The target is a putative peptidase of family M4, from bacteria.

Target sequence: MKKQISLAILALSMATAAQARPMVLDGLEYLPEAKISVEQAQAIAKKAYPGVVVEQALEKKPGGSGLRYSFDVESHHITHEIAIDAKTGAVLQNVRETASDDDGGE

Starting binder sequence: SSLISMIKKEIRQILNPIIQPLYSIKFKTEEEKAKSGGEEAEILQKIIEILEKIAETLLEIYFALA

Predicted complex (target, then binder):
Amino acid sequence: MKKQISLAILALSMATAAQARPMVLDGLEYLPEAKISVEQAQAIAKKAYPGVVVEQALEKKPGGSGLRYSFDVESHHITHEIAIDAKTGAVLQNVRETASDDDGGE
Amino acid sequence: SSLISMIKKEIRQILNPIIQPLYSIKFKTEEEKAKSGGEEAEILQKIIEILEKIAETLLEIYFALA
Repeated sequence: MKKQISLAILALSMATAAQARPMVLDGLEYLPEAKISVEQAQAIAKKAYPGVVVEQALEKKPGGSGLRYSFDVESHHITHEIAIDAKTGAVLQNVRETASDDDGGE
Repeated sequence: SSLISMIKKEIRQILNPIIQPLYSIKFKTEEEKAKSGGEEAEILQKIIEILEKIAETLLEIYFALA
């Protein structure tokens, strides 16, 4: 009854999580230290900059809890690097990546 | 030979996206356990322990193939 409803919700959540995009996560060794999933962090990142995630990593860096997901999210040939605290879900960074150029970089 | 290296790389590429959802499910199960009590919490705790054991074993394999 109550147990069956909770287990059904958990099973549905597992099915949803299993449909997350099967992308390599650099820094996989830090995943046991995280408190939120890559799927949760990706959803937060896509709210901050709607687009297609083209790269993802889990990193130890100063700021926030010290552990962050980093997503490169691309829309219309513009890429933003979005950092999400892996323990709190806070947006730690949202910056536009400059296209590779050697002369116009100022 | 290069065949063994290719097989290791292919296995790592398969394992990496498999290990991720194991932790996703573990985190969600922990959330559900926090809302639960009694027999439900005990069952969820056993699921958490199984997921953790599987995920850590796969992580060990993943890095052994590096």

Everything said here about structures and binding comes from computational prediction, not from measurement.

What happens when the binder takes the replacement N16Y in its first helix?

Result: Predicted binding is weaker. Like the asparagine, Y16 lies against target V24 and L28 and hydrogen-bonds to the backbone of L25. The differences are elsewhere: binder Q20 loses its hydrogen bond to the target M23 backbone, and binder T29 and E40 part from target L10 and K3, while binder I25 gains target S13. The larger ring may be accommodated at its neighbors' expense. The starting design remains the current lead.

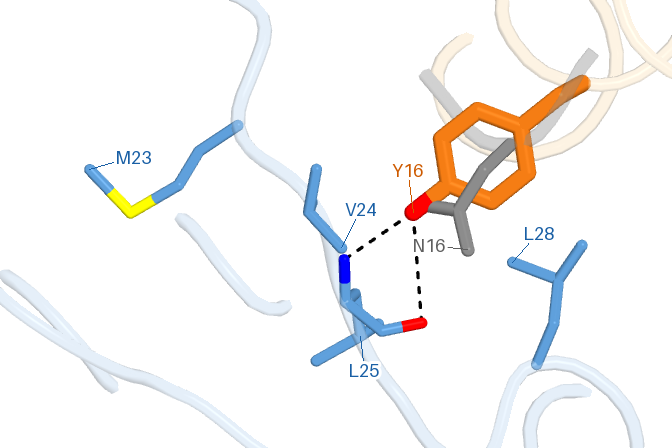
N16Y is shown with target M23, V24, L25 and L28, with the old side chain in gray, the new one in orange and target residues in blue. Only one of the repeated predictions is pictured each time, with dashes for its possible hydrogen bonds; a bond that most other predictions lack is treated as absent in the text.

How does a candidate with S24K in the binder's first helix and Y62V in its second compare?

Result: It is expected to be a much weaker binder. In the current lead, S24 hydrogen-bonds to target E39 and Y62 rests on target L28. Lysine could in principle pair with the glutamate, while valine offers the leucine less surface than tyrosine does. The candidate cannot be placed reliably on the target, however, so neither idea can be checked. Both replacements are dropped.

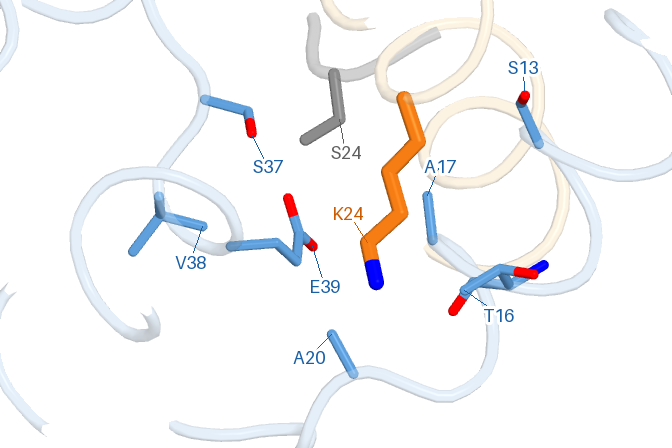
S24K is overlaid on the earlier design's pose, with target residues including S37, V38 and E39.

What about I19V together with K28P, both in the binder's first helix?

Result: The pair is strongly disfavored by the calculation. Binder I19 ordinarily meets target L28, and binder K28 lies along target L10 and S13. Valine shortens a hydrophobic side chain, and proline lacks the backbone NH that a helix uses for hydrogen bonding. Either could matter, and no dependable bound arrangement emerges to tell them apart.

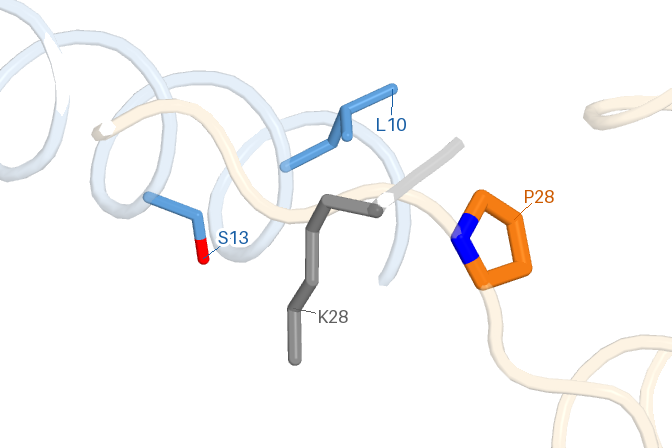
K28P is overlaid on the earlier design's pose beside target L10 and S13.

Does I47Q, in the binder's second helix, make a difference?

Result: It is expected to reduce affinity. I47 has no consistent contact with the target, so the interface does not explain why the candidate's placement becomes uncertain. One possibility is that the hydrophobic isoleucine supports the binder's own fold better than a polar glutamine can.

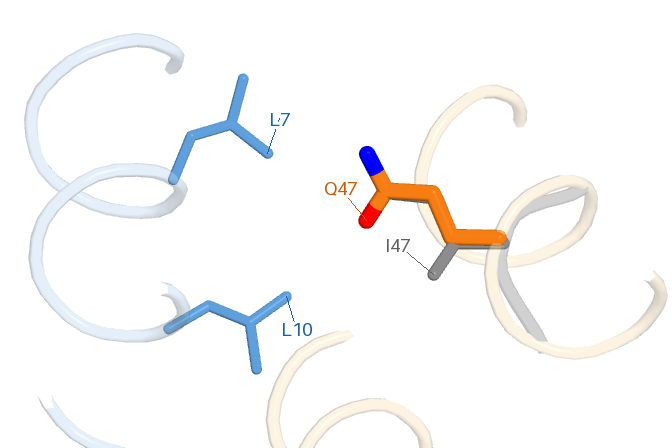
I47Q is superimposed on the earlier design's pose with target L7 and L10.

Suppose the binder loses one ring hydroxyl through Y23F and gains another through F63Y: what follows?

Result: Predicted binding is much weaker. In the current lead, Y23 sits against target L31 and P32, and F63 against target E29. Both positions stay aromatic, yet the model no longer settles on a bound position. The loss cannot be assigned to either replacement, and neither is kept.

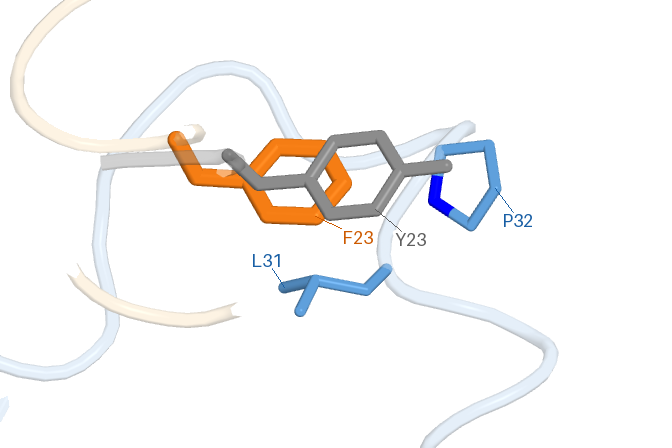
Y23F is laid over the earlier design's pose next to target L31 and P32.

How does the binder fare with N16A in the first helix and E40L in the second?

Result: The calculation strongly disfavors this candidate. N16 normally contacts target V24, L28 and the L25 backbone, while binder E40 lies against target K3 and hydrogen-bonds to S6. Alanine has less reach, and leucine has neither a charge to complement lysine nor a side chain that can hydrogen-bond. These are plausible costs, but the new complex is too uncertain to confirm them.

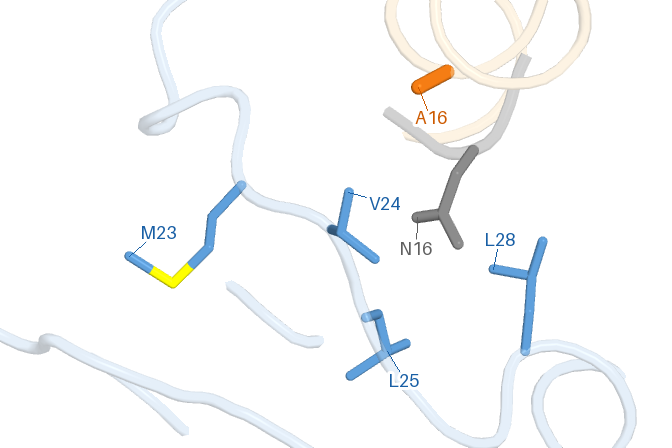
N16A is overlaid on the earlier design's pose with target M23, V24, L25 and L28.

What if the binder instead takes N16I, along with E39R in its second helix?

Result: This candidate is expected to be a weaker binder. Isoleucine puts a branched, nonpolar group where asparagine meets target V24, L25 and L28. Arginine reverses the charge at binder position 39, which has no stable target partner. With no trustworthy docking, their separate effects are unknown, and the current lead keeps N16 and E39.

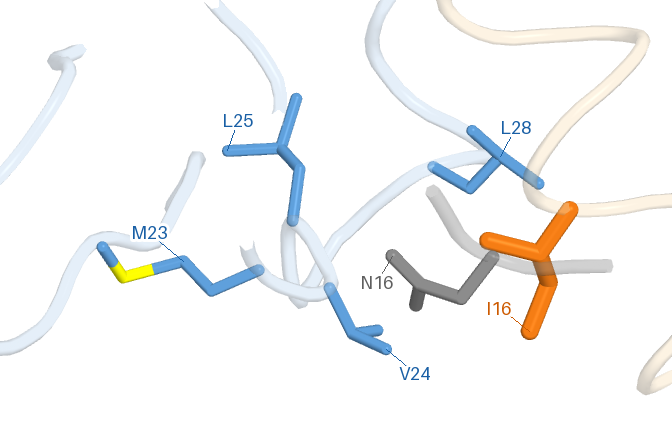
N16I is shown among target M23, V24, L25 and L28.

What comes of pairing I19L with Y62W, one in each binder helix?

Result: Together they are expected to reduce affinity. Both original side chains touch target L28, in a short helix. Leucine moves the branch point and tryptophan enlarges the ring, so the patch keeps its greasy character but changes shape. Shape may therefore matter around L28, although the candidate's contacts cannot be resolved.

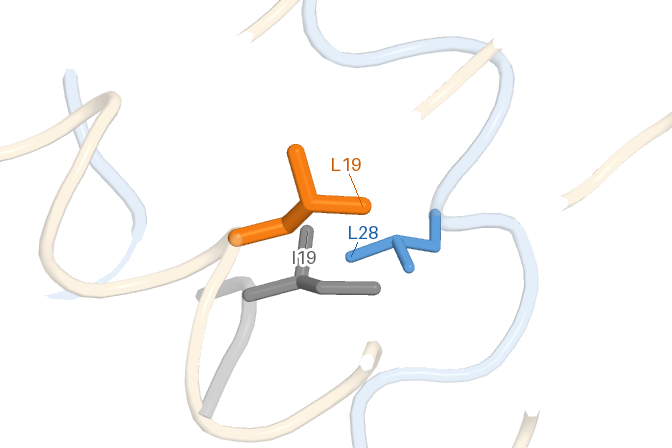
I19L is shown beside target L28.

How does Y23L perform by itself in the binder's first helix?

Result: Predicted binding is far weaker. The tyrosine covers target L31 and P32, whereas the leucine version finds no convincing position on the target. This time the replacement stands alone, so the loss belongs to position 23. Aromatic rings often stack well against proline, and hydrophobicity alone seems insufficient here. Y23 stays.

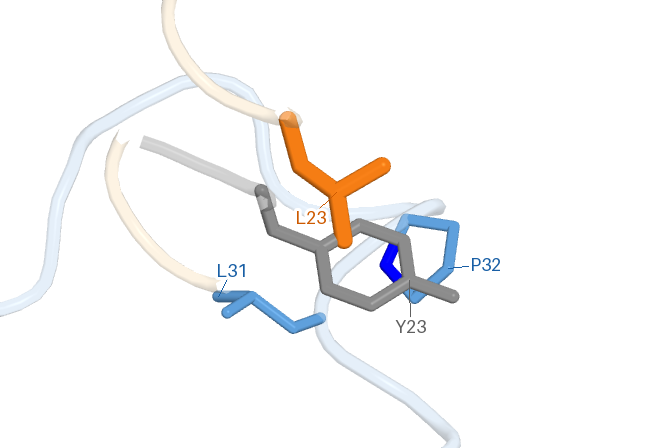
Y23L is shown with target L31 and P32.

What is the effect of exchanging one isomer for another with binder I25L, in the first helix?

Result: It is disfavored by the calculation. The new leucine touches target M14, just as the isoleucine does. However, binder Q20 loses its hydrogen bond to the target M23 backbone, and binder E40 loses its bond to target S6. The altered branching may nudge the binder enough to disturb these bonds, so the isoleucine is retained.

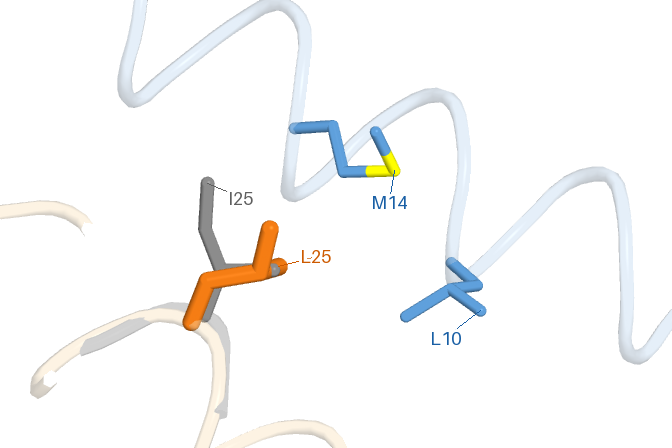
I25L is shown near target L10 and M14.

How does the binder respond to E40P in its second helix?

Result: This replacement is expected to reduce affinity sharply. The glutamate contacts target K3 and hydrogen-bonds to S6, while the proline candidate has no well-defined placement. Proline removes the acidic group and can also distort a helix, so the cost could lie in the interface, the fold or both.

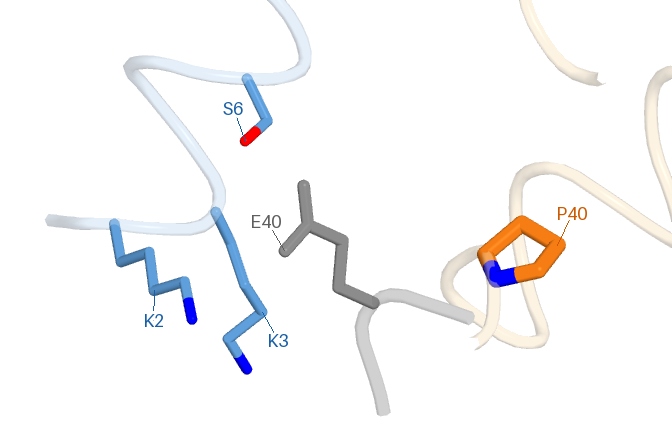
E40P is superimposed on the earlier design's pose with target K2, K3 and S6.

What do I25V and F27Y, close together in the binder's first helix, do in combination?

Result: The candidate is expected to be a far weaker binder. In the current lead, I25 meets target M14, and F27 lies along the target loop of A34, K35, I36 and S37. Valine trims the former and tyrosine adds a polar tip to the latter. The prediction gives no reliable complex from which to judge which matters more.

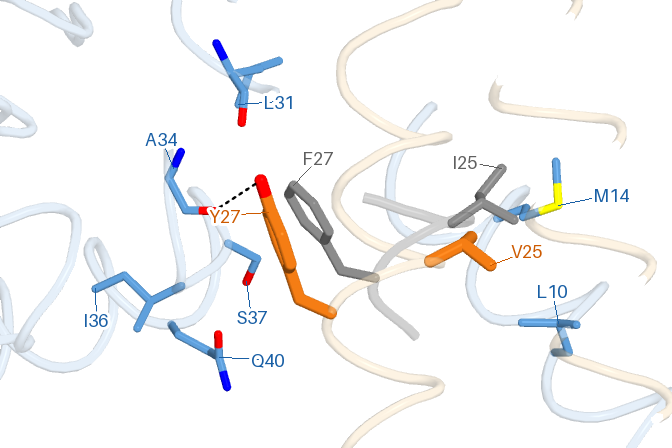
F27Y and I25V are shown with target residues including M14, A34, I36 and S37.

What happens with E39P and L44F, both in the binder's second helix?

Result: Predicted binding is much weaker. Binder E39 has no lasting target contact and L44 only grazes target L7 and L10, so lost contacts explain little. A proline or a bulkier ring might disturb the helix, but the candidate's position is too doubtful to show this.

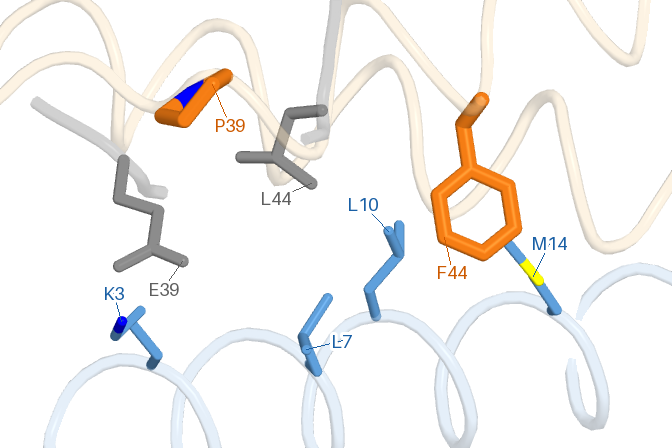
L44F and E39P are overlaid on the earlier design's pose with target K3, L7, L10 and M14.

And what about binder E39Q on its own?

Result: It is strongly disfavored by the calculation. Glutamine preserves the size of glutamate while removing its charge, yet the bound arrangement becomes unreliable. Since binder E39 has no regular partner on the target, contacts do not account for this. A role for the negative charge would fit the arginine and proline candidates too, but remains a guess.

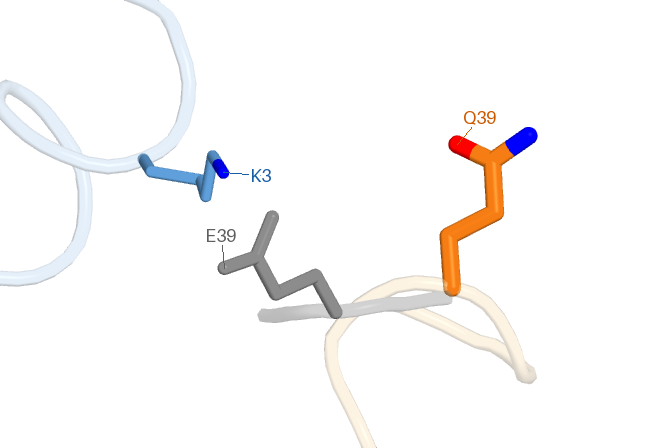
E39Q is laid over the earlier design's pose near target K3.

How does the binder do with Y23I in the first helix and E40D in the second?

Result: The pair is expected to reduce affinity greatly. Isoleucine removes the ring that meets target L31 and P32, and aspartate keeps the charge but shortens the reach toward target K3 and S6. No clear binding position survives. The outcome resembles that of Y23L, though E40D may contribute, and the starting design is still the current lead.

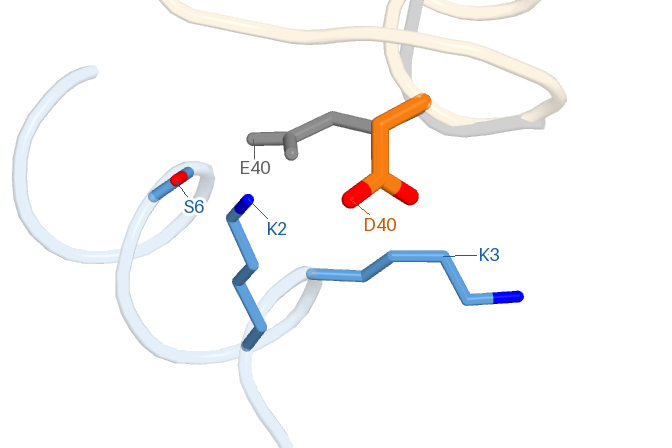
E40D is overlaid on the earlier design's pose with target K2, K3 and S6.

What follows from placing two leucines in the binder's first helix, through Q13L and F27L?

Result: This candidate is expected to be a much stronger binder. Q13 has no consistent target contact, whereas L13 brushes target V24. Binder L27 keeps the phenylalanine's contacts with target K35, I36 and S37 but gives up A34, and binder T29 leaves target L10.

These modest shifts do not fully explain so large a gain. Leucine favors helices, may offer V24 a more suitable nonpolar neighbor, and may fit the loop more easily than a rigid ring. Neither replacement can be credited alone, and both pass into the new current lead.

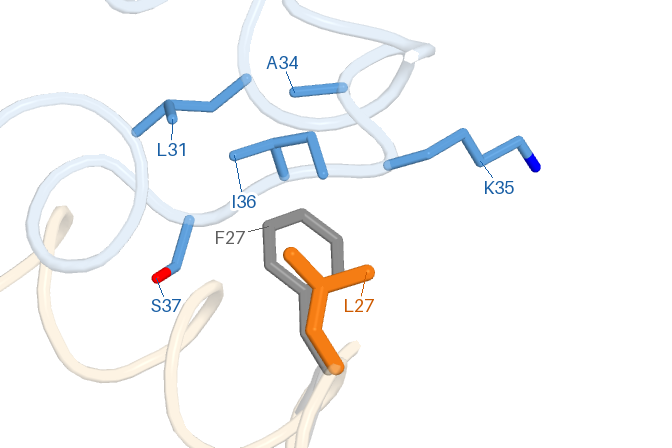
F27L is shown with target L31, A34, K35, I36 and S37.

On this background, what does Q20R do in the binder's first helix?

Result: Predicted binding is far weaker. In the current lead, Q20 touches target L25 and hydrogen-bonds to both the M23 backbone and Q56, a strand residue. Arginine keeps the M23 and L25 interactions and reaches V38, but loses Q56, while binder I19 parts from target L28. The longer, charged side chain appears to fit this site less well than a neutral amide, so Q20 stays.

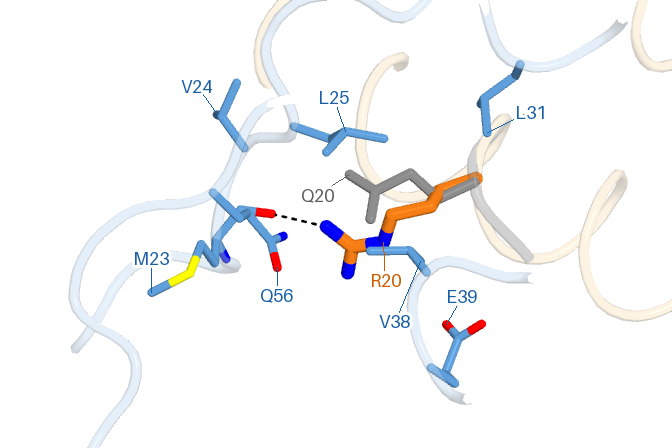
Q20R is shown with the old binder laid onto the new pose, among target residues including M23, L25, V38 and Q56.

How do the adjacent binder replacements Y23M and S24L compare with the current lead?

Result: The candidate is disfavored by the calculation. Methionine keeps the tyrosine's contacts with target L31 and P32 and adds S37. Leucine lies against target S37, E39 and Q40, but the serine's hydrogen bond to target E39 is gone. The binder also shifts, and its Q20 gains target V38. The added nonpolar contact may not make up for the lost ring and hydrogen bond, and neither replacement is carried forward.

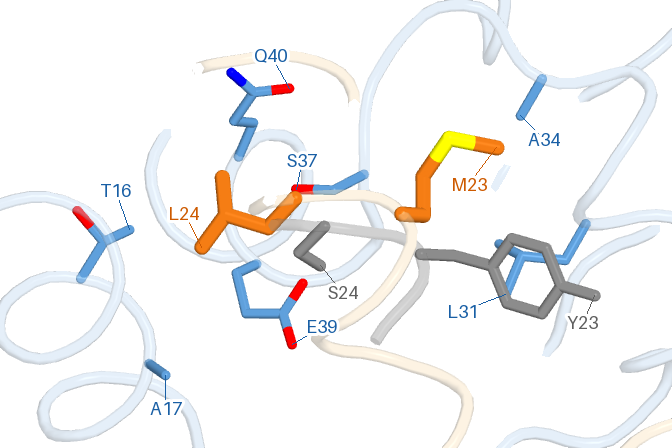
S24L and Y23M are shown with target residues including L31, S37, E39 and Q40.

What does F63L, near the end of the binder's second helix, bring?

Result: It is expected to enhance affinity. Leucine lies against target E29 as phenylalanine does, and binder Q20 gains a contact with target L31. The smaller side chain may let the binder settle more comfortably against this short target helix, though the local contact alone does not explain the gain. The replacement is kept.

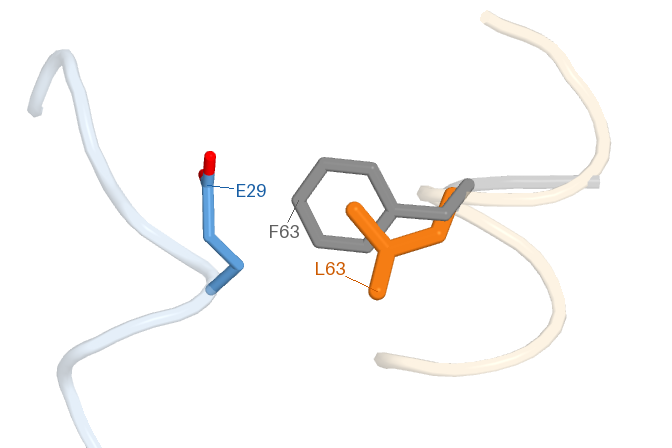
F63L is shown beside target E29, with the old binder laid onto the new pose.

The best design overall thus carries Q13L, F27L and F63L. Its predicted binding is much stronger than that of the starting design, and its interface is modelled with confidence.

Final binder sequence: SSLISMIKKEIRLILNPIIQPLYSIKLKTEEEKAKSGGEEAEILQKIIEILEKIAETLLEIYLALA

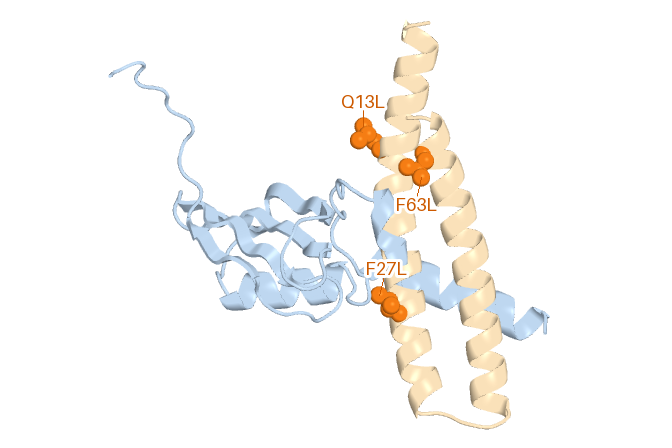
The whole final complex shows the target in pale blue, the binder in pale orange and the side chains that differ from the start as orange spheres.

The predictions favor a binder that covers the target from P22 to E39 with well-fitted nonpolar side chains and a few polar anchors. Target L28 is central, met by binder N16, I19, L59 and Y62, while binder P17 meets target P22. Tyrosine is preferred at binder position 23, against target L31 and P32. Leucine is favored at 63, beside target E29, and as a pair at 13 and 27, near target V24 and the K35 to S37 loop. For hydrogen bonds, the favored design keeps compact, neutral side chains: N16 at the target L25 backbone, Q20 at the M23 backbone and S24 at target E39.

The calculations argue against tyrosine at binder position 16, arginine at 20, leucine at 23 and proline within the helices. They also favor leaving binder I25, E39, E40 and I47 alone, since a single replacement at each weakens the starting design's predicted binding, even though none is among the main contacts of the final interface.